The target is the putative Se/S carrier protein-like domain-containing protein from Clostridia.

Target sequence: MEDILFTFHNTHHSILAEKILLEANIPVKVMPMPEVITAGCGLCLRLPEADGLCAYHLLKSSSISPRGIYRKNSGLYVELQIETLHT

Starting minibinder: PSRAERLRGALPYYNIIMSLIRILMEIIADPSLSLYEWQRLLQIIEEFIESLKRQVDALGFEDMKRKLKRAQREAKKAKKALKEHEAAVAAQ

In silico complex, binder last:
């Protein structure tokens, strides 16, 4: 199962999102945002793709919308749409 | 290794270090961060700095050692500011 990245508008949202997802037992890991993602510098969350849809909805219910969702394929990041995530 | 190979190998470390410094400066400047957010951000950034220190030392990226020392100084400032903030909250 591959990991995906959730990016956020600021560090406040990244840390609050981490807390919410960890409390829901989703195994997230904070990492520096990859340079190739044009959101500039910041923090993002890495989590299992299988948890992506659940994580997205949990964050939305707390008024946190990820700025973007990415999958890493062979060293490249491809942006995903929420509709492509499955449980 | 060629000069170009060393530059290519160091660029990701440079980018991460500068990002950490910027985040640390933002933490110190943002009065709206909660105690939890400050503590968690500092913990995360200190872990990144320690991991980067080992990698930079192992790879011999001397220019990056200076940048890491700057990141460590900014982390120390942020930790001091957090302790002052914690004391102010406790006095309320």
């Amino acid at each position: 199962m591959e990991d995906i990245l959730f990016t956020f508008h600021n560090t406040h949202h990244s840390i609050l999102a981490e807390k919410i997802l960890l409390e829901a037992n989703i195994p997230v890991k904070v990492m520096p945002m990859p340079e190739v993602i044009t959101a500039g510098c910041g923090l993002c969350l890495r989590l299992p793709e299988a948890d992506g849809l659940c994580a997205y909805h949990l964050l939305k219910s707390s008024s946190i919308s990820p700025r973007g969702i990415y999958r890493k394929n062979s060293g490249l990041y491809v942006e995903l749409q929420i509709e492509t995530l499955h449980t | 290794p060629s000069r170009a190979e060393r530059l290519r190998g160091a660029l990701p470390y440079y980018n991460i270090i500068m990002s950490l410094i910027r985040i640390l400066m933002e933490i110190i400047a943002d009065p709206s961060l909660s105690l939890y957010e400050w503590q968690r951000l500092l913990q995360i950034i200190e872990e990144f700095i320690e991991s980067l220190k080992r990698q930079v030392d192992a790879l011999g990226f001397e220019d990056m050692k200076r940048k890491l020392k700057r990141a460590q100084r900014e982390a120390k400032k942020a930790k001091k500011a957090l302790k002052e903030h914690e004391a102010a909250v406790a006095a309320q």

All structures and binding effects here are computed rather than measured, so they may be mistaken.

What happens when the binder takes L33I in a loop and L41R in helix 2?

Computed binding drops sharply, and the start remains the running best. Originally, L33 rests against target H12 and L41 against target I15. The variant cannot be placed reliably on the target, so its contacts are unknown. A charged arginine may suit nonpolar I15 poorly, though this design does not separate the swaps.

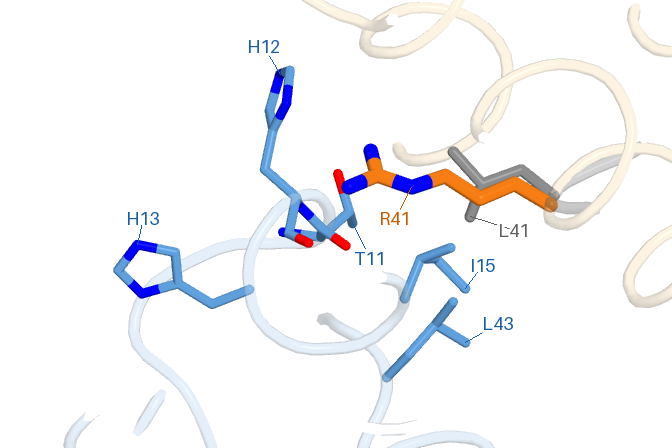
L41R is laid onto the earlier pose near target T11, H12, H13, I15 and L43, with the old side chain gray, the new one orange and target residues blue. These views use one predicted model apiece and draw its polar contacts as dashes; the text counts only contacts that most of the models share.

What does P12H do in helix 1?

It makes a far better predicted binder, which becomes the running best. Proline has no stable contact, whereas histidine hydrogen-bonds to the backbone of target M33 and E35 and lies against E35. The pose shifts: binder R8 forms a salt bridge with target E35, while binder Y13 and L20 meet target P32 and L43, respectively. Binder N15 loses its hydrogen bond to target E35, and binder I23 leaves target L43. The new contacts probably help, as may removing a proline from a helix.

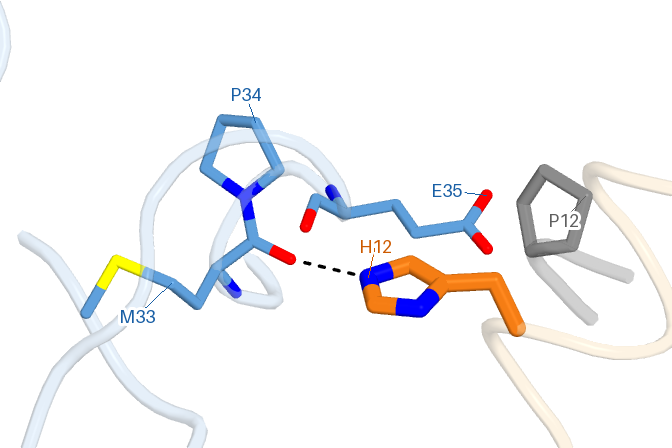
P12H is shown by target M33, P34 and E35, with the old binder laid onto the new pose.

How about H12N, together with K79E in helix 3?

The prediction hardly moves, so neither is kept. Asparagine retains the hydrogen bond to the target's M33 backbone and still touches E35, though the bond to E35's backbone goes. Binder F48 gains contact with target V30, and position 79 stays out of the interface. Another polar side chain can apparently stand in for histidine.

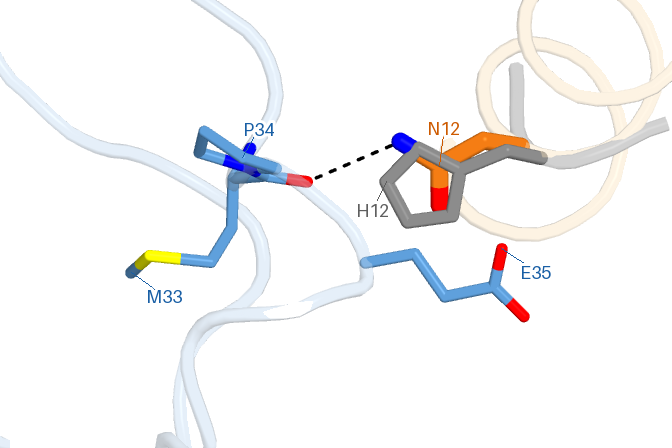
H12N appears beside target M33, P34 and E35.

How do I23D and I27M fare in helix 1?

The predicted effect is positive, and both join the running best. Aspartate keeps isoleucine's contact with target T11 and adds a hydrogen bond, a natural match for threonine's hydroxyl. M27 grazes target T11 and I15, where I27 has no stable contact. Binder E37 also gains target L16, and binder L41 gains target T11. The hydrogen bond is a plausible cause, but the credit belongs to the pair.

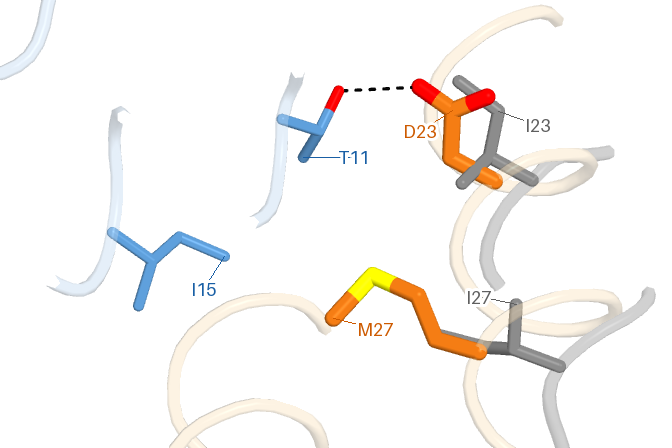
I23D and I27M are drawn with target T11 and I15.

What follows from H12M and L20Y, also in helix 1?

The calculation strongly disfavors them, and they are dropped. Methionine loses histidine's hold on target M33 and E35. Tyrosine keeps leucine's contact with target L43 and hydrogen-bonds to the G42 backbone, and binder E37 gains packing against target H12. However, binder R8 loses its salt bridge and D23 lets go of target T11. The missing polar group at 12, the added bulk at 20, or both may be responsible.

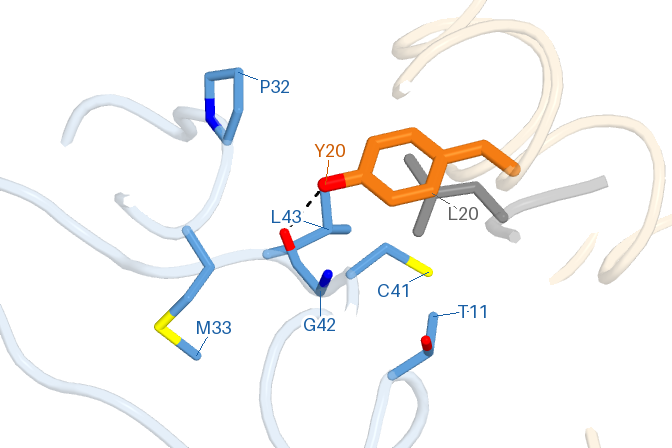
L20Y sits among target T11, P32, M33, C41, G42 and L43.

And L41F with I44K in helix 2?

This design scores far below the running best and is set aside. F41 touches target T11 and I15, as leucine does. K44 keeps target V30 and forms a salt bridge with target E18, but loses L43. Binder Y36 leaves target K19, binder E37 trades target H12 and L16 for a salt bridge with K19, and binder L33 picks up L16. This largely nonpolar patch seems to prefer medium-sized aliphatic side chains, even at the expense of extra salt bridges.

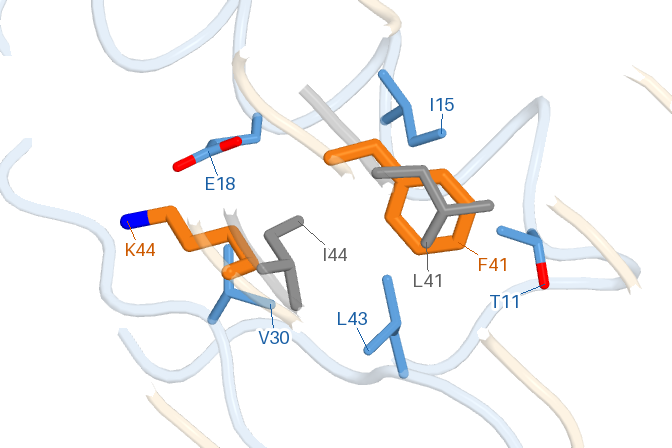
L41F and I44K are shown with target T11, I15, E18, V30 and L43.

What comes of W38K in helix 2 and F61D in a loop?

Computed binding goes up, and both swaps are carried forward. Neither position touches the target consistently before or after, so contacts do not explain the gain. Charged side chains may suit the binder's own surface better than aromatic ones, but that is conjecture.

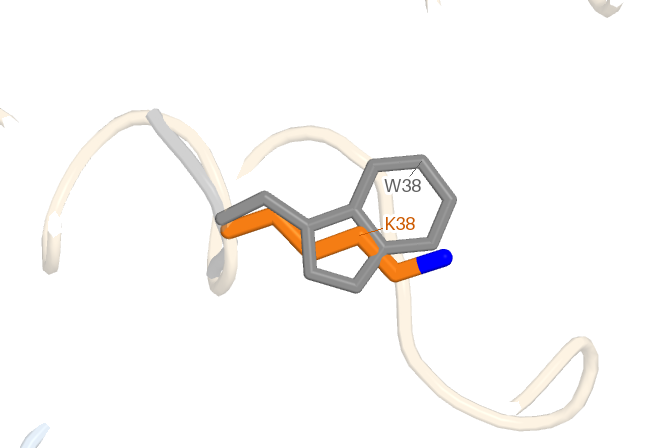
W38K is shown with no target residue near enough to draw.

How does helix 2 respond to E37S and F48V?

The predicted effect is neutral, and the running best stands. Serine preserves the hydrogen bond to target H12 while losing L16. Valine reaches only target P32, whereas phenylalanine also covers M31 and L43. The lost contacts appear dispensable in this combination.

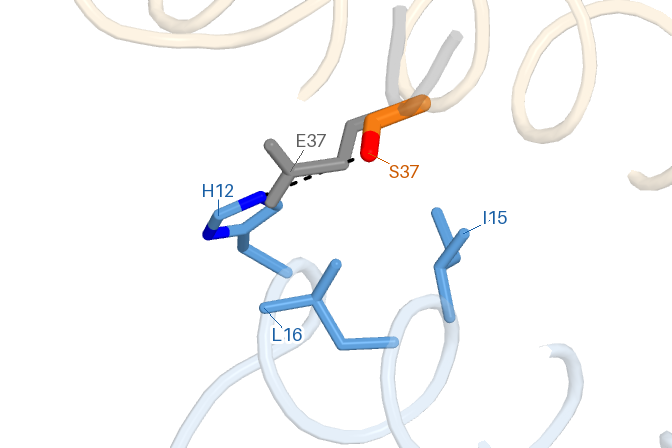
E37S is drawn near target H12, I15 and L16.

What if that helix takes E37I and R40Q?

The result is a poorer predicted binder and is not kept. Isoleucine lies against target H12, I15 and L16, but lacks glutamate's hydrogen bond to H12. Glutamine stays on target I15 without arginine's salt bridge to target E18. Losing either polar link could account for the decline, which the extra packing apparently cannot offset.

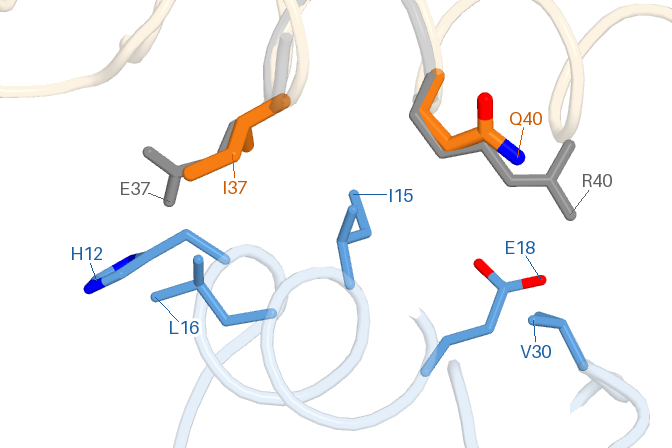
E37I and R40Q appear with target H12, I15, L16, E18 and V30.

Where does pairing Y36W with F48V in helix 2 lead?

It scores about level with the running best, which stays. Tryptophan keeps tyrosine's contact with target K19 and adds I15, while valine again holds only target P32. Both swaps may be harmless, or their effects may cancel.

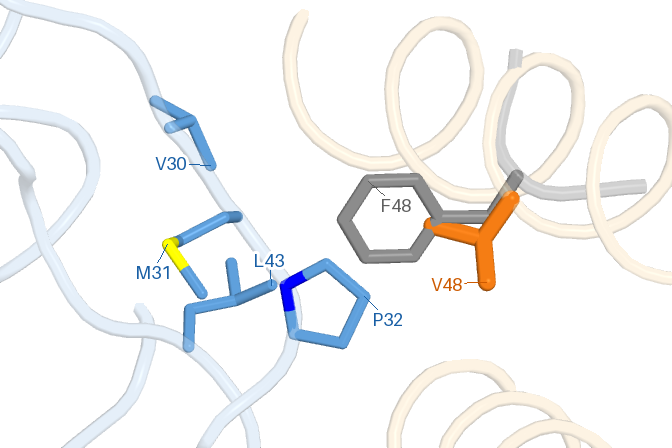
F48V is shown beside target V30, M31, P32 and L43.

What about Y13L in helix 1 with L33I in the loop?

Computed binding is essentially unchanged, and neither is adopted. Position 13 still meets target P32, and position 33 target H12. Tolerance of L33I here suggests that L41R drives the earlier steep drop, although the surrounding sequence differs.

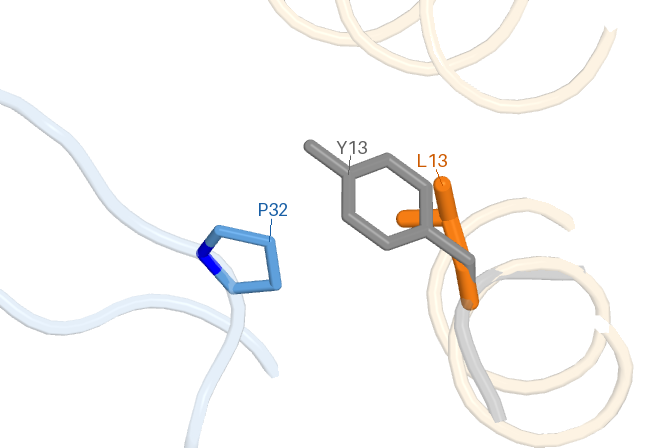
Y13L is drawn with target P32.

How do Y13M in helix 1 and Y36R in helix 2 compare?

The calculation shows no real preference, leaving the running best in place. Methionine takes over tyrosine's contact with target P32, so a ring seems unnecessary there. Arginine loses the contact with target K19, perhaps because both are positively charged, with no evident net cost.

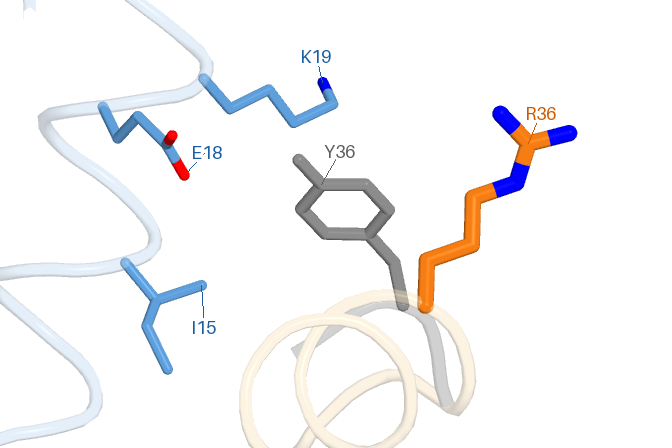
Y36R appears near target I15, E18 and K19.

And Y13L combined with S51Q in helix 2?

This is a comparable predicted binder and is not carried forward. Leucine again maintains the contact with target P32. Glutamine just brushes that proline, where serine has no stable contact, and the touch is probably too light to matter.

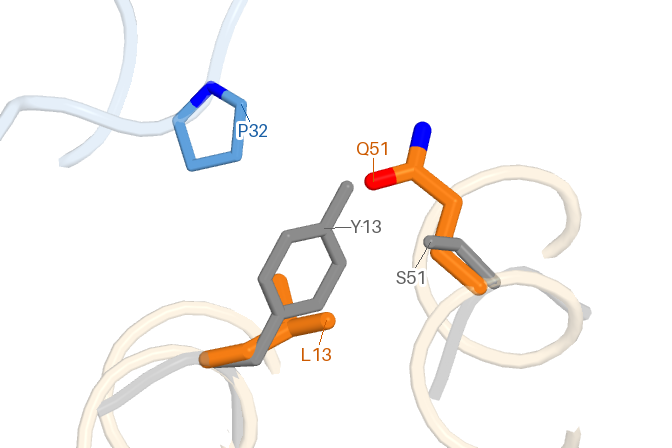
Y13L and S51Q are shown with target P32.

What is the effect of M64L alone in helix 3?

Predicted binding holds steady, and the running best keeps methionine. Neither side chain engages the target, and exchanging one hydrophobic residue for another probably disturbs the fold little.

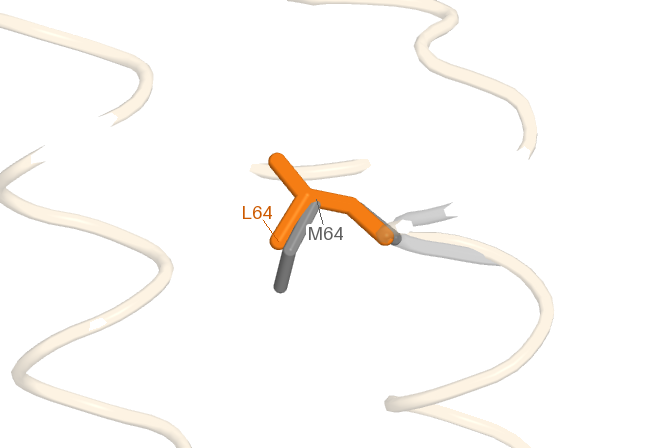
M64L is shown with no target residue within drawing range.

What does L33I do alongside R54E in helix 2?

The design roughly ties the running best in the calculation and does not replace it. Isoleucine rests against target H12 just as leucine does. The charge reversal at 54 lies outside the interface, which may explain why it is tolerated.

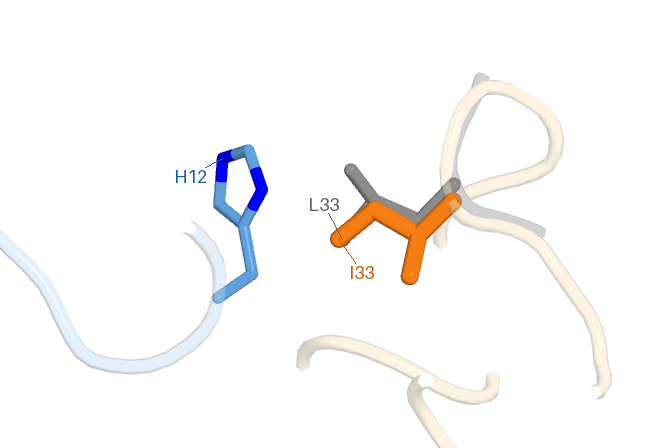
L33I is drawn beside target H12.

How does R8H in helix 1 turn out?

The predicted effect is negligible, so arginine stays. Histidine replaces the salt bridge to target E35 with a hydrogen bond and packing against the same residue. Either kind of polar partner seems adequate.

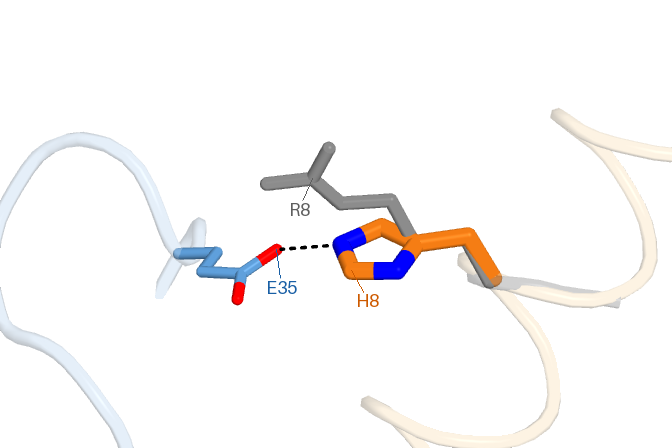
R8H is shown with target E35.

Which design comes out best overall?

It is the one carrying P12H, I23D, I27M, W38K and F61D, a far better predicted binder than the start, with a confidently modelled interface.

Its sequence: PSRAERLRGALHYYNIIMSLIRDLMEMIADPSLSLYEKQRLLQIIEEFIESLKRQVDALGDEDMKRKLKRAQREAKKAKKALKEHEAAVAAQ

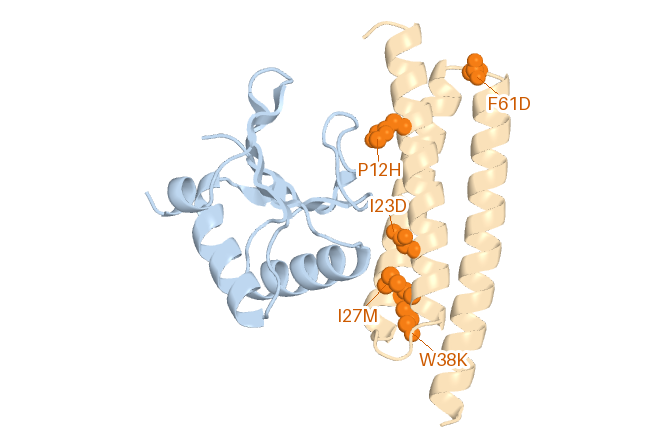
The whole final complex shows the target in pale blue and the binder in pale orange, with side chains that differ from the start as orange spheres.

What does this target want from a binder?

The predictions favor a hydrophobic center bordered by polar links. Binder I16, L20, L41, I44 and F48 cover target I15, V30, M31, P32 and L43. Medium-sized aliphatic residues look safest at 20, 41 and 44, since designs adding charge or aromatic bulk there fare much worse, though always with a second swap.

Around that center, the calculations favor histidine or asparagine at binder position 12 to hydrogen-bond with the target's M33 backbone. Paired swaps also support aspartate at 23 for target T11, accompanied by methionine at 27, as well as glutamate or serine at 37 for target H12 and arginine at 40 for target E18. Away from the interface, charged residues at 38 and 61 are jointly favored over aromatics.

Binder positions 8, 13, 33, 36 and 48 tolerate the alternatives tried. What the predictions discourage is crowding or charging the center, or giving up the polar links to target M33, T11, H12 and E18 in exchange for more packing.